# Reshaping a nanobody against a PepSY-like domain

Let us begin with a leucine. It sat on a helix of the target, between a lysine and a tyrosine in the sequence, where the CDR2 and CDR3 loops of our starting nanobody converged. The target was a putative beta-lactamase-inhibitor-like, PepSY-like domain-containing protein from Cytophagales, possibly just one domain of it.

The target sequence: MKRQLFTSLVGMLTLATVSFAQTGSVPAAAKSTFAKLYPSATGPKWDGEDGGYEASFKDKGKTMSLLFDAKGQLKETETDIAVLELPAAVRDYVAKQMPGKKIKEAAIIVDAAGVKKYEAEVGGKDLMFSVDGKLIK

The starting nanobody: QLQLVESGGGLVQAGGSMRLSCAASGTISNYAMGWHRQAPGKQRELVAKILAVTTDYDDSVKGRFTISRDNTKNTVYLQMNSLKVEDTAVYYCAALDLLNPDNEYWGQGTQVTVSS

In silico complex, binder last:
């Protein structure tokens, strides 16, 4: 359910010249924040994204990720949830607008200000929704 | 530079409830806040933490303890219900600056004693 899978495909053919090798250093601030917040977690796996870094891990049986910006400041927390934990409006949107397709995975995303969003994987795509079920691009 | 002062500890019978408070000397909105505890002869352990709204609990207190924060009062709370003798410990408030993670602050602690 992570966008990082598509990033590796873009840069794969020129491994020696891919910018990941030059920019793969995760900020010390991000590593320190992660270790202090989740000292018992299994992982993390770090991935670089445009303008940021993501730590993917498991903690107490939950699959989670933290998104840090280029300065190493925490911007988002993502937690995998059951499909039934999605708001009814999100499940209804998928049922109506994408008939015959099932939600495979779900997550809640909370930003640094506490604003919640929901992610649903449908038809091989990750769709983002507001709490009231409106699709966010 | 951030100072944390815990209050609300004391003696309570098993099965009882207690609410701890942690007053911060400044704005806590960009901090992850947490409660840790240290029982006699044991290592300090995380009990509960709260980011902006995301919470996490040690398995031993899930369903019994609730962490909350009021950023307008610069205060963090730990509601402890269904207390057990094994909850006896010194409880510490901690703050991690999410903008500058070298800045980590701790309170002096408050004693919680649960009698059988």
């Amino acid at each position: 359910m992570k966008r990082q899978l598509f990033t590796s495909l873009v840069g794969m053919l020129t491994l020696a010249t891919v910018s990941f090798a030059q920019t793969g250093s995760v900020p010390a601030a991000a590593k320190s924040t992660f270790a202090k917040l989740y000292p018992s977690a299994t992982g993390p796996k770090w991935d670089g994204e445009d303008g940021g870094y993501e730590a993917s891990f498991k903690d107490k049986g939950k699959t989670m990720s933290l998104l840090f910006d280029a300065k190493g400041q925490l911007k988002e927390t993502e937690t995998d949830i059951a499909v039934l934990e999605l708001p009814a409006a999100v499940r209804d949107y998928v049922a109506k607008q994408m008939p015959g397709k099932k939600i495979k995975e779900a997550a809640i995303i909370v930003d640094a200000a506490g604003v919640k969003k929901y992610e649903a994987e449908v038809g091989g795509k990750d769709l983002m929704f507001s709490v009231d079920g409106k699709l966010i691009k | 530079q951030l100072q944390l002062v815990e209050s609300g500890g004391g003696l309570v019978q098993a099965g009882g409830s207690m609410r701890l408070s942690c007053a911060a000397s400044g704005t806590i909105s960009n901090y992850a806040m947490g409660w840790h505890r240290q029982a006699p002869g044991k290592q300090r352990e995380l009990v509960a933490k709260i980011l902006a709204v995301t919470t996490d609990y040690d398995d031993s207190v899930k369903g019994r303890f609730t962490i909350s924060r009021d950023n307008t009062k610069n205060t963090v709370y730990l509601q402890m219900n269904s207390l057990k003798v094994e909850d006896t410990a010194v409880y510490y408030c901690a703050a991690l600056d999410l903008l500058n993670p070298d800045n980590e602050y701790w309170g002096q602690g408050t004693q919680v004693t649960v009698s059988s």

Every structure and binding outcome here came from computation, and none was measured. Residues are numbered sequentially along each chain, without an antibody numbering scheme.

That leucine was the target's Leu37, and the binder's Lys49, Leu51 and Leu96 all rested against it. Elsewhere, CDR2 reached the target's Lys60, Val110 and Gly114, while CDR3 met its Lys36 and Gln73. Each variant was made from the best design so far.

## 1. p.Leu96Asn

The first substitution, p.Leu96Asn in CDR3, was predicted to diminish binding greatly. Leucine had leaned on the target's helical Lys36 and Leu37, whereas with asparagine the complex could not be modelled reliably. A shorter, polar side chain probably made a poor partner for that nonpolar surface. Leucine stayed.

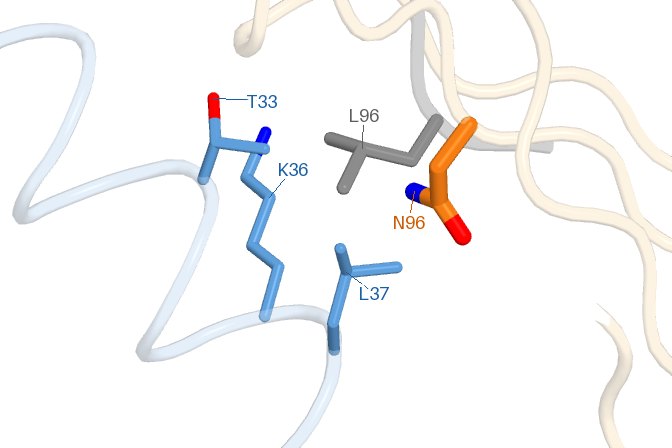
The p.Leu96Asn substitution, with the old side chain in gray, the new one in orange and the target's Thr33, Lys36 and Leu37 in blue. Only one of the repeated predictions is pictured each time, with dashes for its possible hydrogen bonds; the text goes by what most predictions agree on, which may be fewer bonds.

## 2. p.Val53Ile

With p.Val53Ile in CDR2, the modelled interface improved. Valine had touched the target's Val110 and Gly114; isoleucine kept Val110 and met Lys116 in place of the glycine. Its extra carbon plausibly extended the hydrophobic contact across these strand residues, since much of a lysine side chain is hydrocarbon. This became the best design so far.

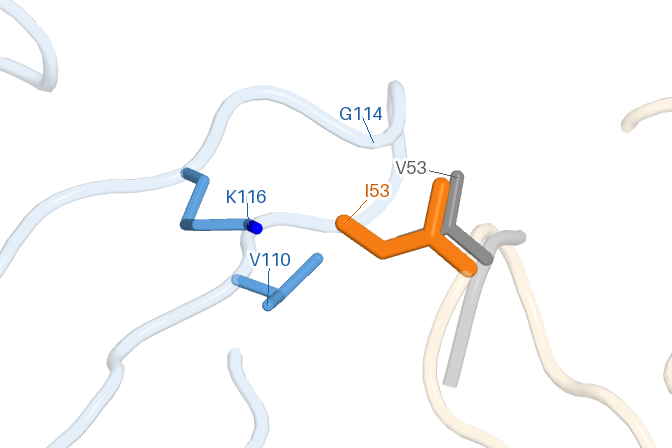
A close view of p.Val53Ile with the target's Val110, Gly114 and Lys116.

## 3. p.Ile53Gln

At the same position, p.Ile53Gln underperformed badly in silico. Isoleucine had lain against the target's Val110 and Lys116, but the glutamine variant found no convincing placement. Together with the valine result, that suggested a preference here for a branched, nonpolar side chain, and isoleucine was kept.

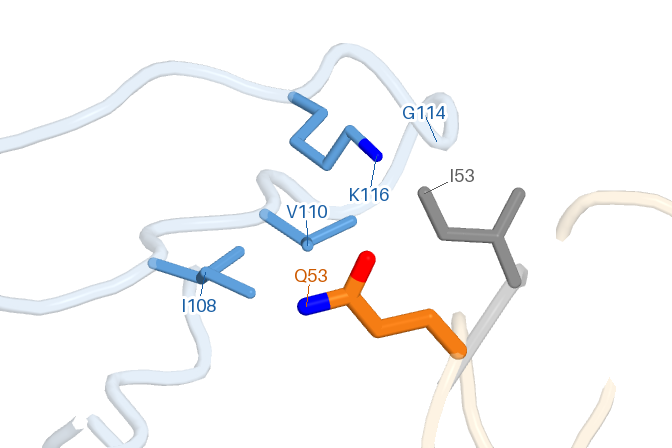
The target's Ile108, Val110, Gly114 and Lys116 around p.Ile53Gln.

## 4. p.Tyr57Asp

Further along CDR2, the p.Tyr57Asp variant was predicted to bind far worse and was dropped. Its backbone hydrogen bond to the target's Lys60 survived, but the binder's neighbouring Asp56 lost its salt bridge to that lysine. The binder's Ile53 also traded the target's Lys116 for Leu74 and Thr77. Added negative charge may have unsettled a region where the binder's Asp56 already lay near the target's Asp59.

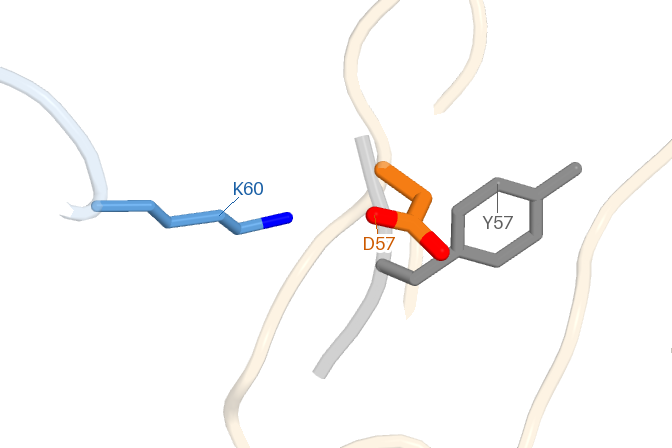
The p.Tyr57Asp substitution beside the target's Lys60.

## 5. p.Asp56His

The modelled interface deteriorated sharply with p.Asp56His, also in CDR2. Aspartate had been in a mixed position, paired with the target's Lys60 yet close to the like charge of its Asp59. Histidine gave no dependable complex to inspect, so we can only infer that the salt bridge was worth more than the repulsion cost. Aspartate remained.

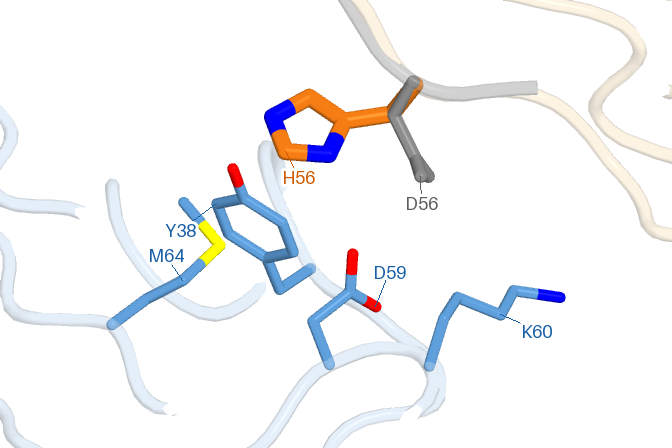
A view of p.Asp56His among the target's Tyr38, Asp59, Lys60 and Met64.

## 6. p.Ala52Arg

Next came p.Ala52Arg in CDR2, which was predicted to boost binding. Alanine had only grazed the target from Asp111 to Gly114. Arginine hydrogen-bonded to the backbone of the target's Leu74 and Ala112, and settled against Ala112 and Gly114. Its long side chain ends in a group rich in hydrogen-bond donors, which seemed well suited to bridging separate loops.

The binder's Leu98 also gained a backbone-to-backbone hydrogen bond with the target's Leu74, and the binder's Thr54 met the target's Thr77. Arginine was carried forward alongside Ile53.

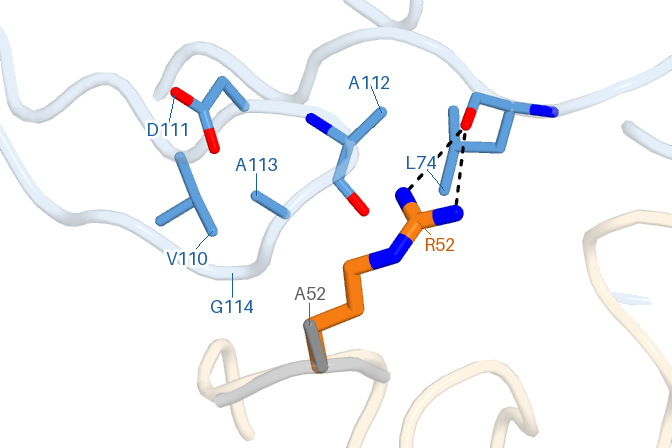
The p.Ala52Arg substitution with the target's Leu74 and the stretch from Val110 to Gly114.

## 7. p.Arg52Asp

Reversing that charge with p.Arg52Asp was predicted to diminish binding severely. No trustworthy arrangement of the complex emerged. Aspartate is short and its side chain donates no hydrogen bonds, so it presumably could not replace arginine's links to the target backbone at Leu74 and Ala112. The variant was set aside.

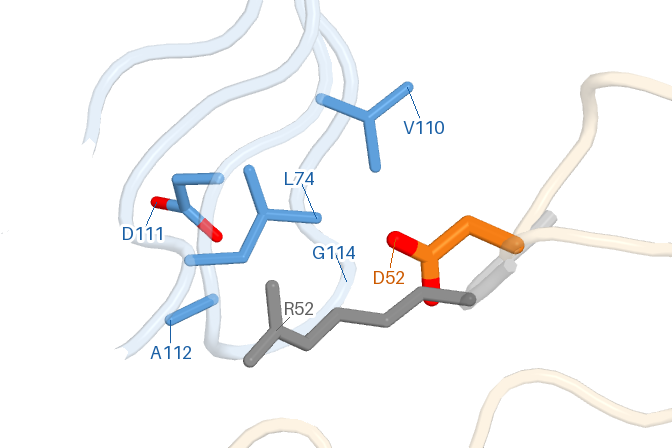
A close view of p.Arg52Asp with the target's Leu74, Asp111 and Ala112.

## 8. p.Arg52Lys

The p.Arg52Lys variant, which kept the positive charge, underperformed in silico. Lysine still hydrogen-bonded to the target backbone at Ala112 and touched Gly114, but it made no bond to Leu74. The binder's Leu98 lost its own bond to that leucine too. Charge alone therefore appeared insufficient, and arginine, with its broader tip, stayed.

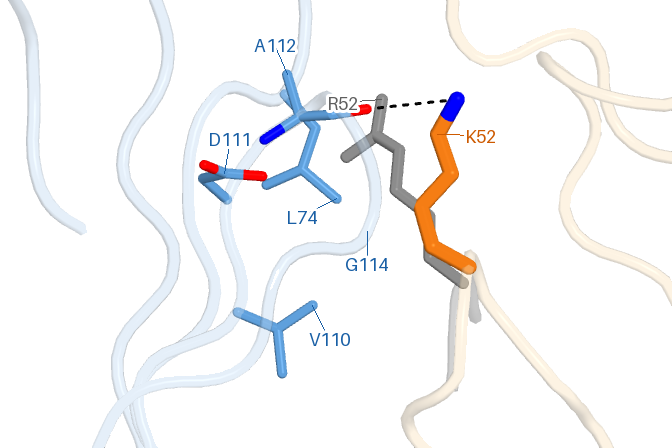
The target's Leu74, Ala112 and Gly114 around p.Arg52Lys.

## 9. p.Lys49Trp

With p.Lys49Trp in CDR2, the nanobody was predicted to bind worse. Tryptophan preserved the hydrogen bond to the backbone of the target's Leu37, but rested on that leucine, whereas lysine had rested on the target's Tyr38. A slender, flexible donor may have fitted this helix end better than a rigid ring system. Lysine was retained.

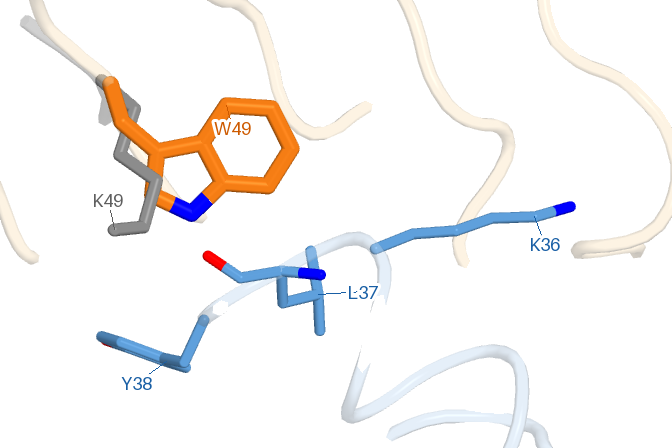
The p.Lys49Trp substitution beside the target's Lys36, Leu37 and Tyr38.

## 10. p.Pro101Gln

In CDR3, p.Pro101Gln left predicted binding essentially unchanged. Proline had touched the target's Thr33 and Gly72, with a backbone hydrogen bond to Lys36. Glutamine kept that bond, lay along the target's Ala29, Ser32 and Thr33, and added hydrogen bonds to Ser32 and Lys36. Losses elsewhere may have offset these gains, including the bond from the binder's Leu99 to the target's Gln73. The best design so far kept its proline.

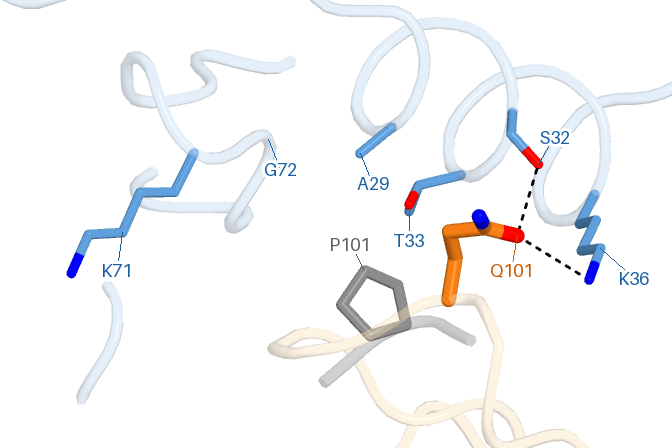
A view of p.Pro101Gln with the target's Ala29, Ser32, Thr33, Lys36 and Gly72.

## 11. p.Arg52Val

Back in CDR2, p.Arg52Val made the modelled interface deteriorate markedly. Valine sat against the target's Val110 and offered none of arginine's hydrogen bonds to Leu74 and Ala112. A small hydrophobic contact was apparently a poor exchange for that bridge, and the substitution was not kept.

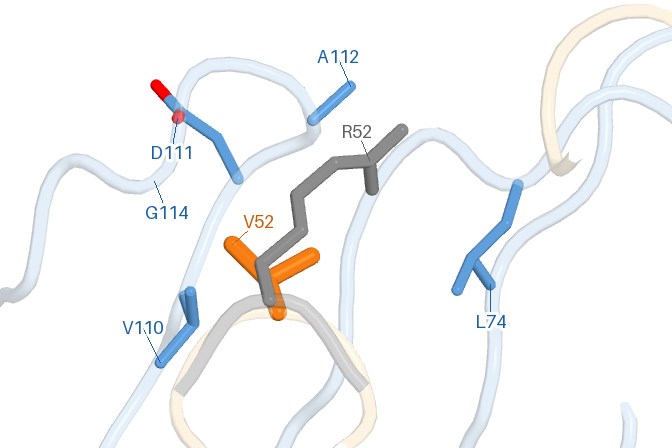
The p.Arg52Val substitution with the target's Leu74, Val110 and Ala112.

## 12. p.Asn30Phe

Over in CDR1, the p.Asn30Phe variant was predicted to bind much worse. Asparagine and phenylalanine both merely brushed the target's Ala112, and packing elsewhere shifted only modestly. The contacts did not explain so large a drop. Asparagine stayed.

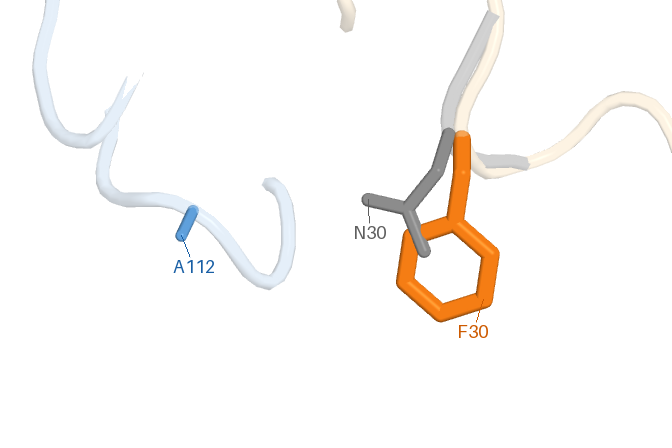
A close view of p.Asn30Phe and the target's Ala112.

## 13. p.Arg52Ile

The CDR2 substitution p.Arg52Ile underperformed in silico by a wide margin. Isoleucine contacted the target's Val110 and Ala112, but arginine's hydrogen bonds were gone, as was the bond between the binder's Leu98 and the target's Leu74. Notice that the side chain that suited binder position 53 did not suit its neighbour, which seemed to need polar reach. Arginine was again retained.

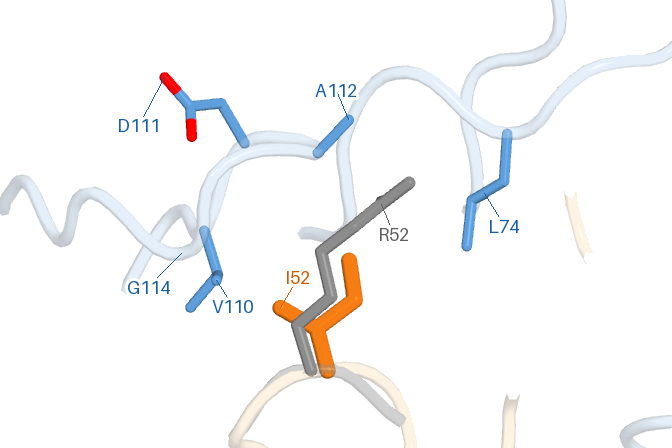
The target's Leu74, Val110 and Ala112 around p.Arg52Ile.

## 14. p.Ala32Ile

Enlarging a CDR1 side chain with p.Ala32Ile was predicted to diminish binding substantially. Alanine had scarcely reached the target's Leu37. Isoleucine pressed against it, but the binder's Leu96 lost contact with that same leucine. The added bulk may have crowded out a more useful partner, and alanine remained.

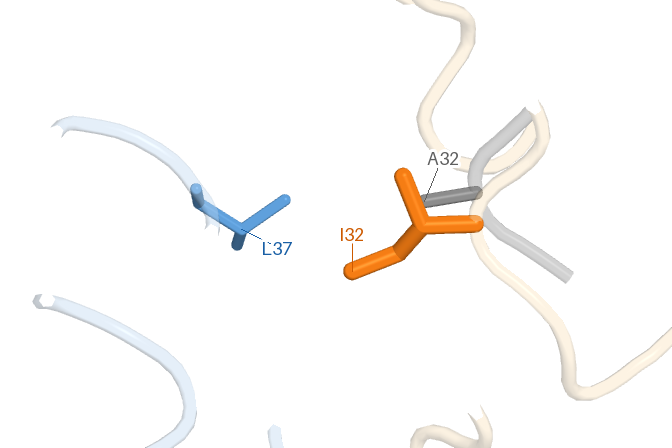
The p.Ala32Ile substitution beside the target's Leu37.

## 15. p.Arg52Asn

With p.Arg52Asn in CDR2, the modelled interface deteriorated greatly. Asparagine touched the target's Val110 without bonding to Leu74 or Ala112, and the binder's Leu98 lost its backbone bond to the target. Although asparagine can donate hydrogen bonds, it was probably too short to span the loops. The variant went no further.

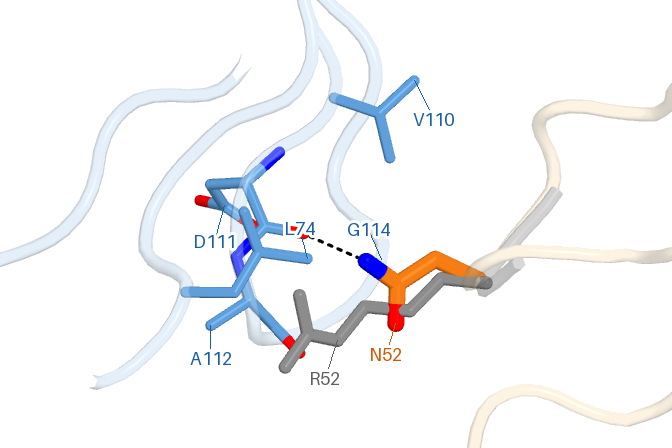
A view of p.Arg52Asn with the target's Leu74, Val110 and Ala112.

## 16. p.Leu99Ser

The CDR3 variant p.Leu99Ser outperformed the best design so far in silico and was kept. Leucine had made a backbone hydrogen bond to the target's Gln73, whereas serine nestled against that residue. The binder's Leu51 and Arg52 gained packing against the target's Leu74, and its Tyr57 backbone bonded to the target's Lys60. Some contacts disappeared, including that between the binder's Thr54 and the target's Thr77. A small polar residue may have let the loops settle more comfortably, though the contacts singled out no cause.

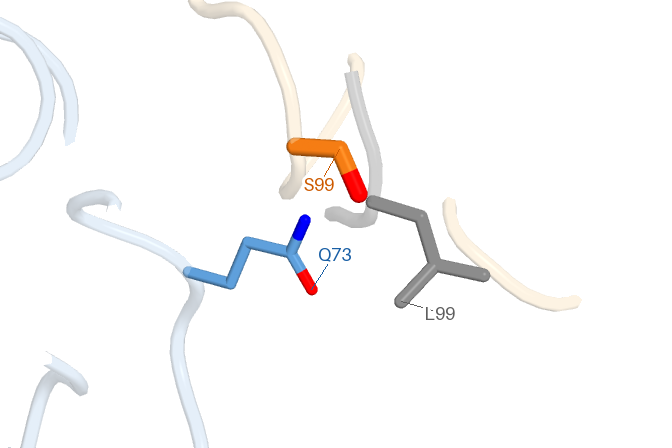
The p.Leu99Ser substitution beside the target's Gln73.

## The resulting nanobody

The best design overall combined p.Val53Ile, p.Ala52Arg and p.Leu99Ser. It was predicted to bind far better than the starting nanobody, and its interface was modelled with confidence.

Its sequence: QLQLVESGGGLVQAGGSMRLSCAASGTISNYAMGWHRQAPGKQRELVAKILRITTDYDDSVKGRFTISRDNTKNTVYLQMNSLKVEDTAVYYCAALDLSNPDNEYWGQGTQVTVSS

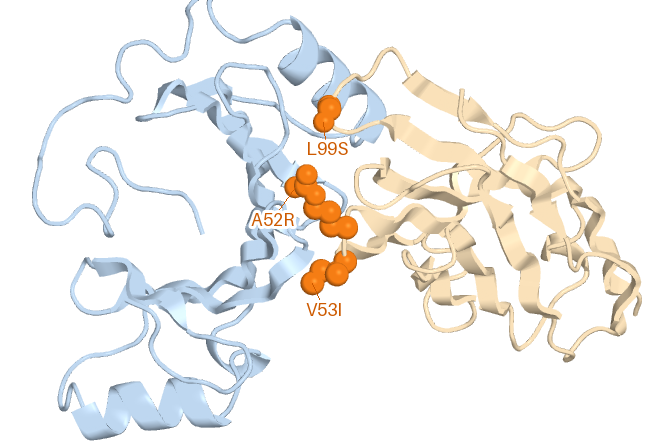
The whole final complex, with the target in pale blue, the binder in pale orange and the side chains that differ from the start as orange spheres.

## What this target wanted from a binder

So what should we take away? Around the target's Leu37, the predictions favored a nonpolar leucine at binder position 96, a flexible lysine at 49 and a small alanine at 32, with the binder's Leu51 adding packing. The target's neighbouring Lys36 was held in the final model by the binder's Pro101 backbone and a salt bridge from its Glu104. Glutamine served about as well as proline at 101, and serine was preferred to leucine at 99.

In CDR2, they favored arginine at 52 to bridge the target backbone at Leu74 and Ala112, isoleucine at 53 to cover the target's Val110 and Lys116, and aspartate at 56 to pair with the target's Lys60.

The predictions argued against shorter side chains at binder position 52, polar amides at 53 and 96, histidine at 56, an added acid at 57, and extra bulk at 30, 32 and 49.